Scientist: The target is a bacterial chlorite dismutase family protein: MTMIGRTYSSGREPNLEEWLLNKPLQNALNPDFPWAIWYPLRRNPEFYRLEHRERGRILGEHAMLGRSYAADGHASDIRLACFGLDTNDNEFVIGLVGPDLYPLSRLIQDMRSTEQTTKYIESLGPFFIGKVRQRFATCF

The starting nanobody, numbered sequentially rather than by an antibody scheme, is: QVQLQESGGGLVQAGGSLRLSCAVSGISFSTSMFYWYRQAPGKQRELVAIITTKDGTFYADSAKGRFTISRDNTKNTVYLQMDNLKPEDTAVYYCNAMTPKYDYWGQGTQVTVSS

Predicted structure:
């Protein structure tokens, strides 16, 4: 199974090069993050009909959990948009990377109870779990 | 061998305050993240607050502005200060610790807020 995605901007990032290029590379190439979980997701169409303020609130809950894990170095993410690039019509591919597997699994568990996941995720997974053996920085 | 012991629950009038404590032993306190969850009868358990190893704090919408999570590394204790309590805050409150390999739960402490 092959999943293809691209980095993307919300339009609010203060440094586009850092957000689009440097951070995803640093997370993918960080030798302290040997564990990776990769998974696609697709939201249901109702999510895109929400008012801006409500969408922001729902995404804020998800972001709060991610930031709490990142603050302690347990999980970092690589977020890729897949619109038109995935044969299964997934909208995003998420990579979670970290030094230990349990916090990555726990973060996914915590996110399962959020409003986004309970109401607005139509499909989540399959999950691909591995420990990194090689990294190839020149493939970009 | 790992123990998380909650205390400080009880009956309180609406508008009042309580301070919950979670005494922790058997794990490395300073390198653990801690959570408070709550569960009302017939409802799913919900997240209330998170504290990181570096005292970063994160709150569910229902707790923002009223609850404060804190930790004391010298006493190996996590706290939840709950102010302006409402009847909908009535629940069993659970302390939870996450380590790199496992998570651990306390037995819970009952908080009852009367109108």

Where do they meet?

Colleague: On a mostly helical target surface that includes Ser68, Tyr69, Asp72, Arg106 and Asp110. The binder brings all three CDR loops and framework Tyr37 to it. The structures and binding effects, however reasonable they look, are computed rather than measured.

Scientist: Take the binder swaps Thr53→Ile and Lys54→Glu in CDR2, with Asp103→Asn in CDR3.

Colleague: Predicted binding is far weaker, and no reliable pose emerges. Thr53 originally hydrogen-bonds to target Asp72, and Asp103 forms a salt bridge with target Arg106. Removing a hydroxyl and that charge, while putting an acid near Asp72, could each hurt.

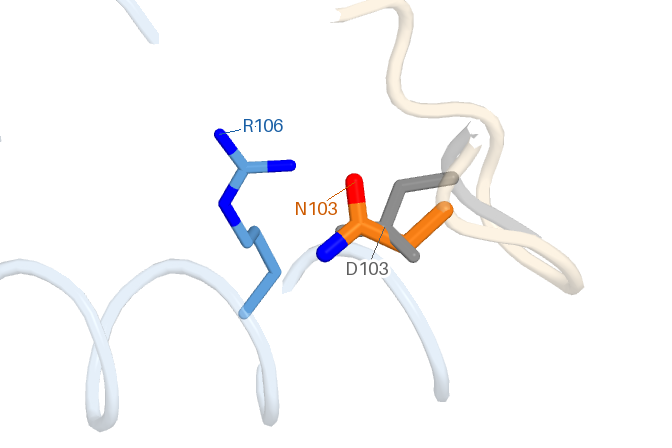
Asp103→Asn near target Arg106, overlaid on the earlier pose, with the old side chain gray, the new orange and target residues blue. Here and below, any dashes link polar atoms that lie close in one sampled model; the description keeps to bonds found in a majority of the models.

Scientist: What about Thr52→Gln in CDR2?

Colleague: The calculation strongly disfavors it, again without a dependable pose. Threonine rests against target Asp72, and the longer glutamine may not fit there.

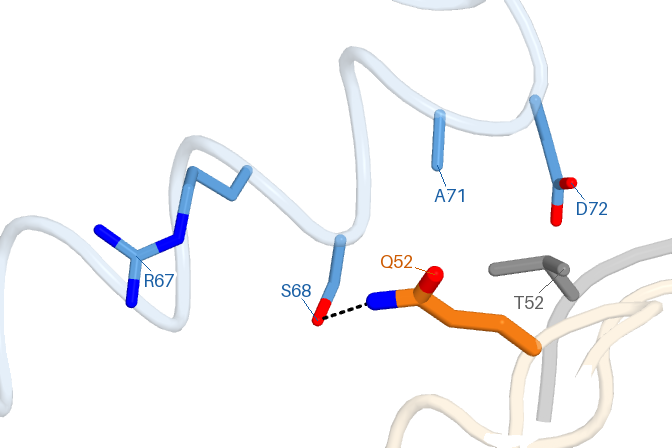
Thr52→Gln with target Arg67, Ser68, Ala71 and Asp72.

Scientist: And Thr53→Lys?

Colleague: It is predicted to be neutral. Lysine keeps the backbone hydrogen bond and packing with target Asp72, but loses threonine's side-chain hydrogen bond and forms no salt bridge. Placing opposite charges nearby doesn't guarantee that they pair.

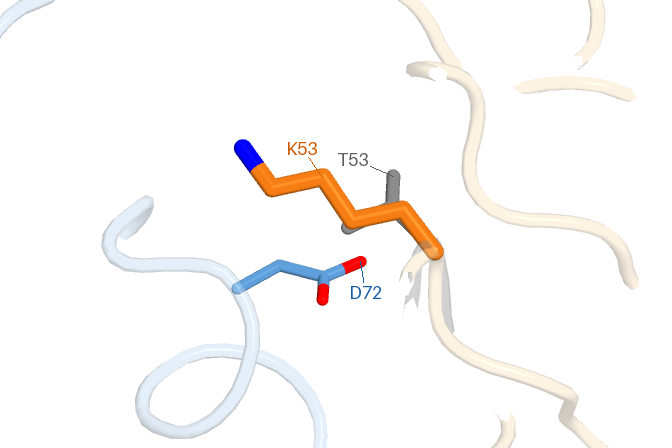
Thr53→Lys beside target Asp72.

Scientist: How does Gly56→Ile, also in CDR2, fare?

Colleague: It is predicted to improve binding, and becomes the working design. Glycine makes no lasting contact, and isoleucine only grazes target Ala71, but binder Lys54 gains a hydrogen bond to Ala71's backbone. Replacing flexible glycine may steady the loop.

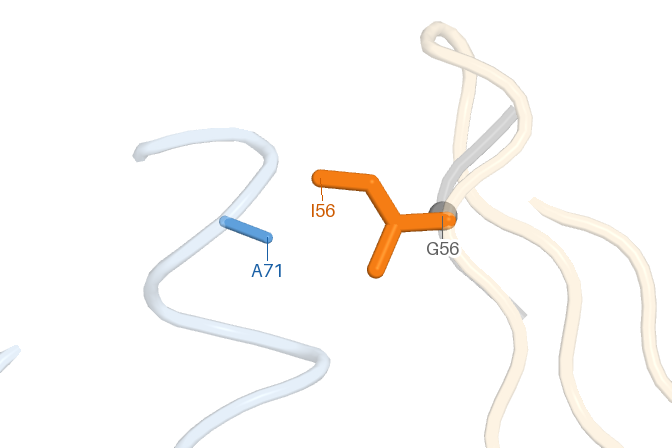
Gly56→Ile near target Ala71.

Scientist: On that background, Thr53→Ser?

Colleague: The calculation favors it, so it joins Ile56 in the working design. Serine keeps both hydrogen bonds to target Asp72 while shedding threonine's packing, and binder Met33 and Tyr35 now lean on target Tyr69. Perhaps the smaller residue preserves the bonds while letting its neighbors settle.

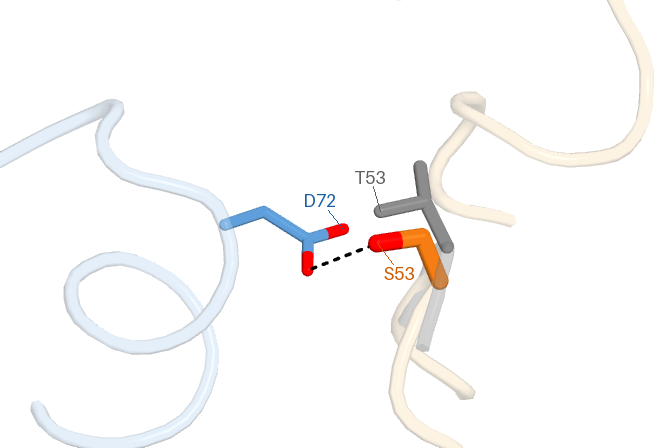
Thr53→Ser beside target Asp72.

Scientist: What does Ser32→Asp do in CDR1?

Colleague: This candidate is less likely to bind, by the model. Either residue only brushes target Asp72. Repulsion between the acids is possible, but the contacts give no clear explanation.

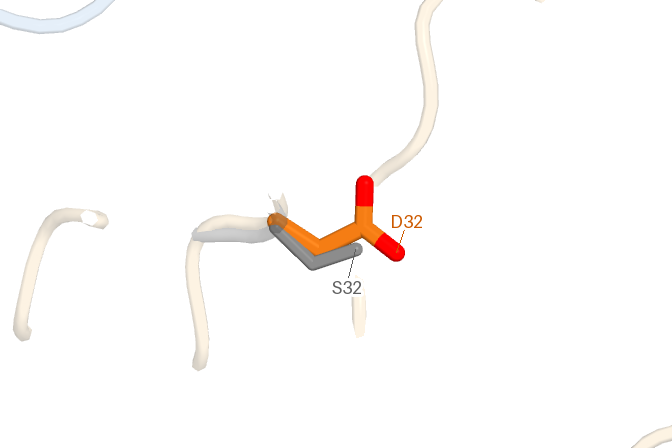
Ser32→Asp, with no target residue close enough to be drawn.

Scientist: And its neighbor, Met33→Arg?

Colleague: That is predicted to impair binding. Methionine lies against target Ser68, Tyr69 and Asp72. Arginine adds hydrogen bonds to Ser68 and salt bridges to Asp72 and Asp110. Meanwhile, binder Tyr35 gains a hydrogen bond to Asp110 but stops packing on Tyr69, and binder Tyr37 loses its bond to Asp110. The rearrangement may cost more than the bridges return in this setting.

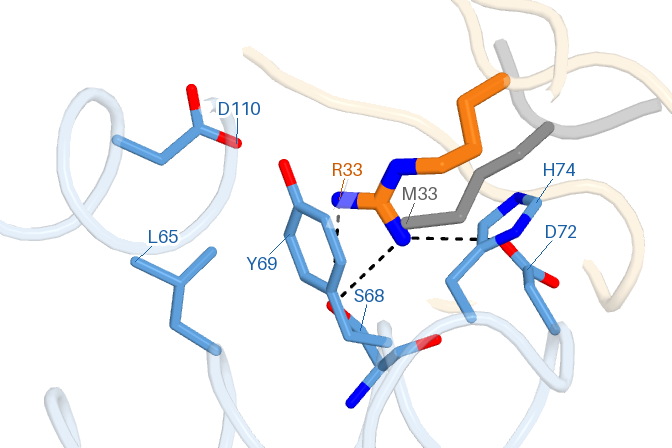
Met33→Arg among target Ser68, Tyr69, Asp72 and Asp110.

Scientist: Suppose we combine Tyr35→Phe, Thr57→Ser and Lys101→Phe, one in each CDR.

Colleague: Predicted binding is essentially unchanged. Phe35 loses the hydrogen bond to target Tyr69, but its ring still meets Tyr69 and Arg106. The other two positions have little target contact before or after. The hydroxyl seems dispensable here, unless the accompanying swaps compensate.

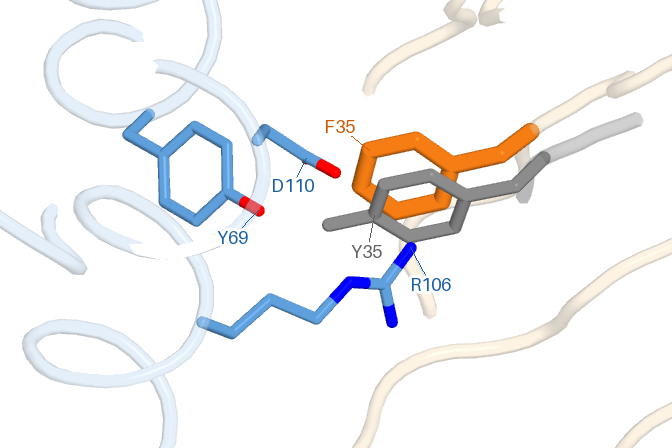
Tyr35→Phe with target Tyr69, Arg106 and Asp110.

Scientist: How about Ile50→Met and Thr52→Leu in CDR2, with Asp103→Asn?

Colleague: The set is predicted to be highly deleterious. Met50 reaches target Asp110, where isoleucine was barely engaged with the surface. Leu52 trades threonine's contact with target Asp72 for Leu65, and Asn103 loses the salt bridge to target Arg106. Both crowding and lost charge are plausible causes.

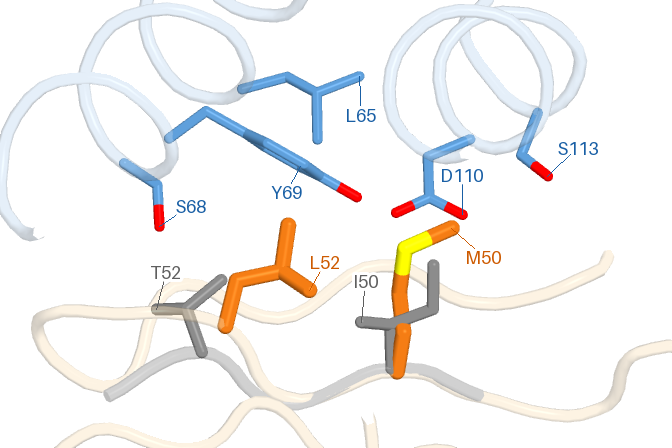
Thr52→Leu and Ile50→Met near target Leu65, Ser68 and Asp110, with the old binder overlaid on the new pose.

Scientist: What happens with Met33→Leu?

Colleague: Predicted binding is much weaker. Leucine keeps target Asp72 and picks up His74, but gives up Ser68 and Tyr69. Binder Tyr35 also stops packing on Tyr69. A shorter, branched chain seems unable to follow methionine's path, despite being hydrophobic too.

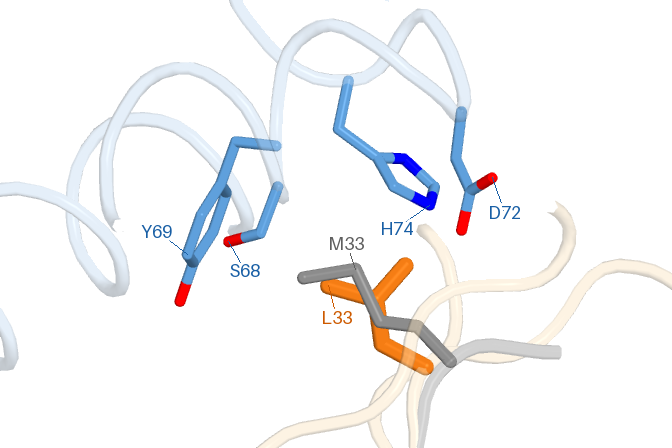
Met33→Leu with target Ser68, Tyr69, Asp72 and His74.

Scientist: And Met33→Arg together with Met98→Phe and Pro100→Gly in CDR3?

Colleague: The calculation heavily disfavors that candidate. Arg33 bridges to target Asp110 but not Asp72. Phe98 keeps target Tyr102, Pro103 and Arg106, yet loses methionine's contacts with Tyr69 and His74. Gly100 gives up proline's packing on target Asp100. Since arginine alone costs less, the CDR3 swaps probably add harm, though their shares are unknown.

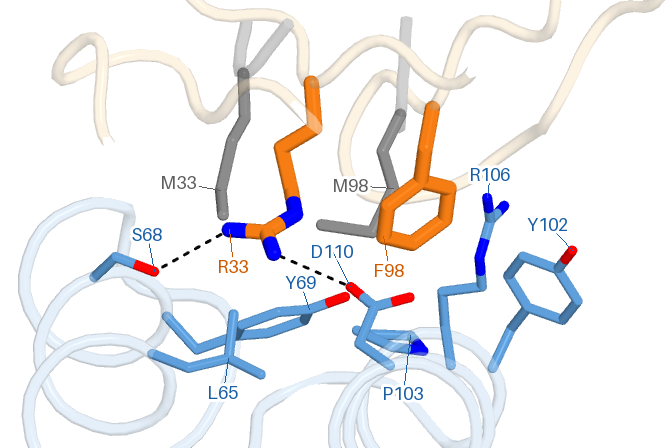
Met98→Phe and Met33→Arg with target Tyr69, Tyr102, Pro103, Arg106 and Asp110.

Scientist: What about Tyr102→Ser in the binder's CDR3?

Colleague: The predicted effect is negligible. Both side chains only skim the target's own Tyr102, so the ring apparently contributes little.

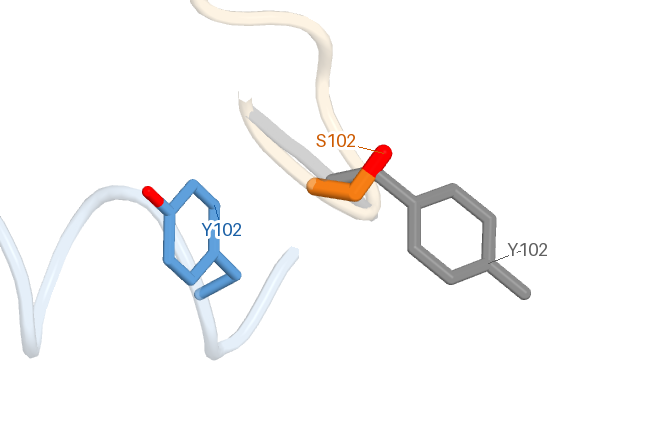
Binder Tyr102→Ser near target Tyr102.

Scientist: In the same loop, Asn96→Trp?

Colleague: By the model, it is far less likely to bind. Asparagine hydrogen-bonds to target Arg106, whereas tryptophan merely presses against it. Binder Lys54 also loses a salt bridge to target Asp72, suggesting that the bulk disturbs more than its immediate surroundings.

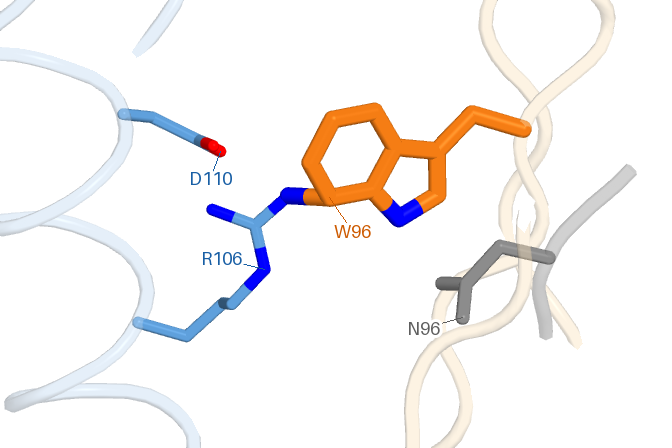
Asn96→Trp with target Arg106 and Asp110.

Scientist: Now take Met33→Arg with Thr52→Ser and Tyr102→Gly.

Colleague: Together they are predicted to be beneficial, and all three enter the working design. Arg33 hydrogen-bonds to target Ser68 and bridges Asp72 and Asp110, which binder Tyr35 and Ile50 now contact too. Ser52 eases off target Ser68 and Asp72, while Gly102 stays peripheral.

Arginine makes much the same contacts when introduced alone, where it is disfavored, so context matters. Serine may make room for it, or glycine may relax CDR3, but neither effect is isolated.

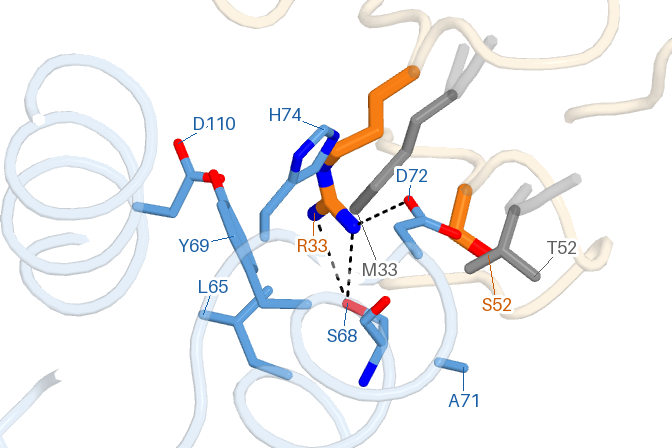
Met33→Arg and Thr52→Ser around target Ser68, Tyr69, Asp72 and Asp110.

Scientist: From there, Gly102→Pro?

Colleague: Predicted binding is weaker, even though binder Asp103 gains a hydrogen bond to target Tyr102. Proline, like glycine, hardly meets the target, so the contacts don't account for it. Its ring may constrain the loop awkwardly.

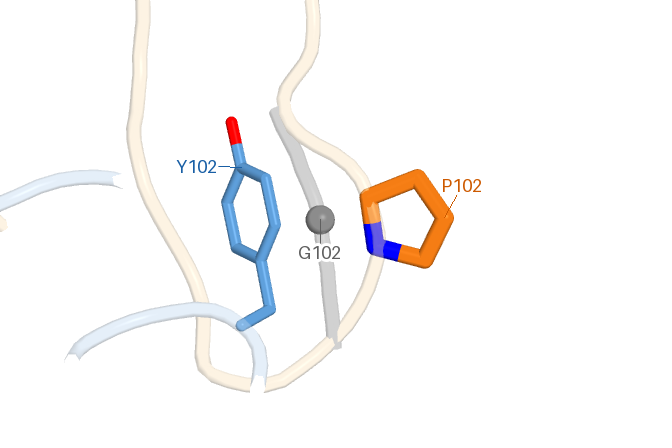
Binder Gly102→Pro near target Tyr102.

Scientist: And Tyr35→Leu?

Colleague: It is predicted to impair binding severely. Tyrosine hydrogen-bonds to target Tyr69 and Asp110 and packs against Arg106 and Asp110. Leucine retains only Arg106, and binder Arg33 loses its bridge to Asp110. Since phenylalanine is tolerated in an earlier combination, the ring may matter most, although the hydroxyl could count for more alongside Arg33.

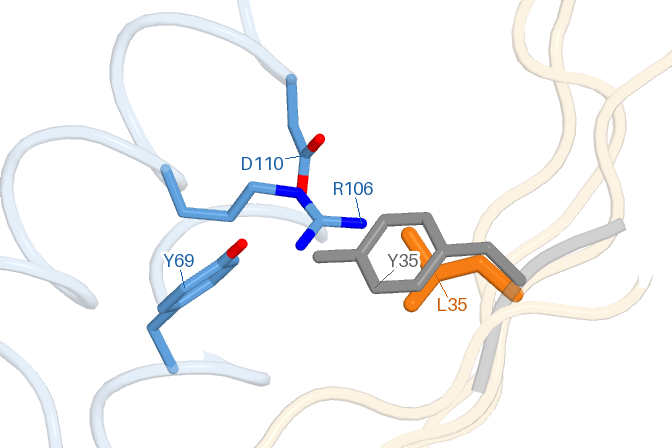
Tyr35→Leu with target Tyr69, Arg106 and Asp110.

Scientist: Which design comes out best overall?

Colleague: The one carrying Met33→Arg, Thr52→Ser, Thr53→Ser, Gly56→Ile and Tyr102→Gly. Its modelled interface is confident, and its predicted binding is far stronger than the starting nanobody's.

Its sequence is: QVQLQESGGGLVQAGGSLRLSCAVSGISFSTSRFYWYRQAPGKQRELVAIISSKDITFYADSAKGRFTISRDNTKNTVYLQMDNLKPEDTAVYYCNAMTPKGDYWGQGTQVTVSS

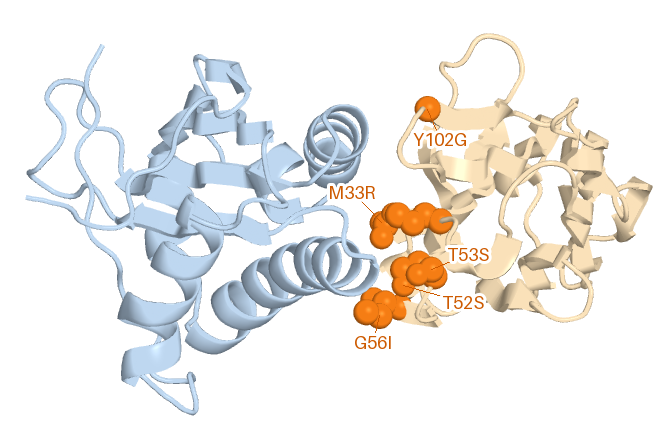
The final complex, with the target pale blue, the binder pale orange and side chains that differ from the start as orange spheres.

Scientist: So what does this target want from a binder?

Colleague: The predictions favor engaging its Asp72, Asp110 and Arg106 together. Binder Arg33 spans the two acids, but is favored only in the company of Ser52 and Gly102. Ser53 supplies a small hydroxyl for Asp72. Arg106 takes hydrogen bonds from binder Tyr37 and Asn96, and a salt bridge from Asp103.

For packing, they favor an aromatic ring at binder position 35 and keeping flexible Met98 against target Tyr69, His74 and Pro103. Binder Ile56 and Phe58 cover the neighboring surface around target Met64 and Leu65.

On the binder, avoid longer side chains at 52, leucine at 33 or 35, tryptophan at 96, aspartate at 32 and proline at 102. Be wary of neutralizing Asp103 or replacing Met98 and Pro100, though those swaps are disfavored only in combinations.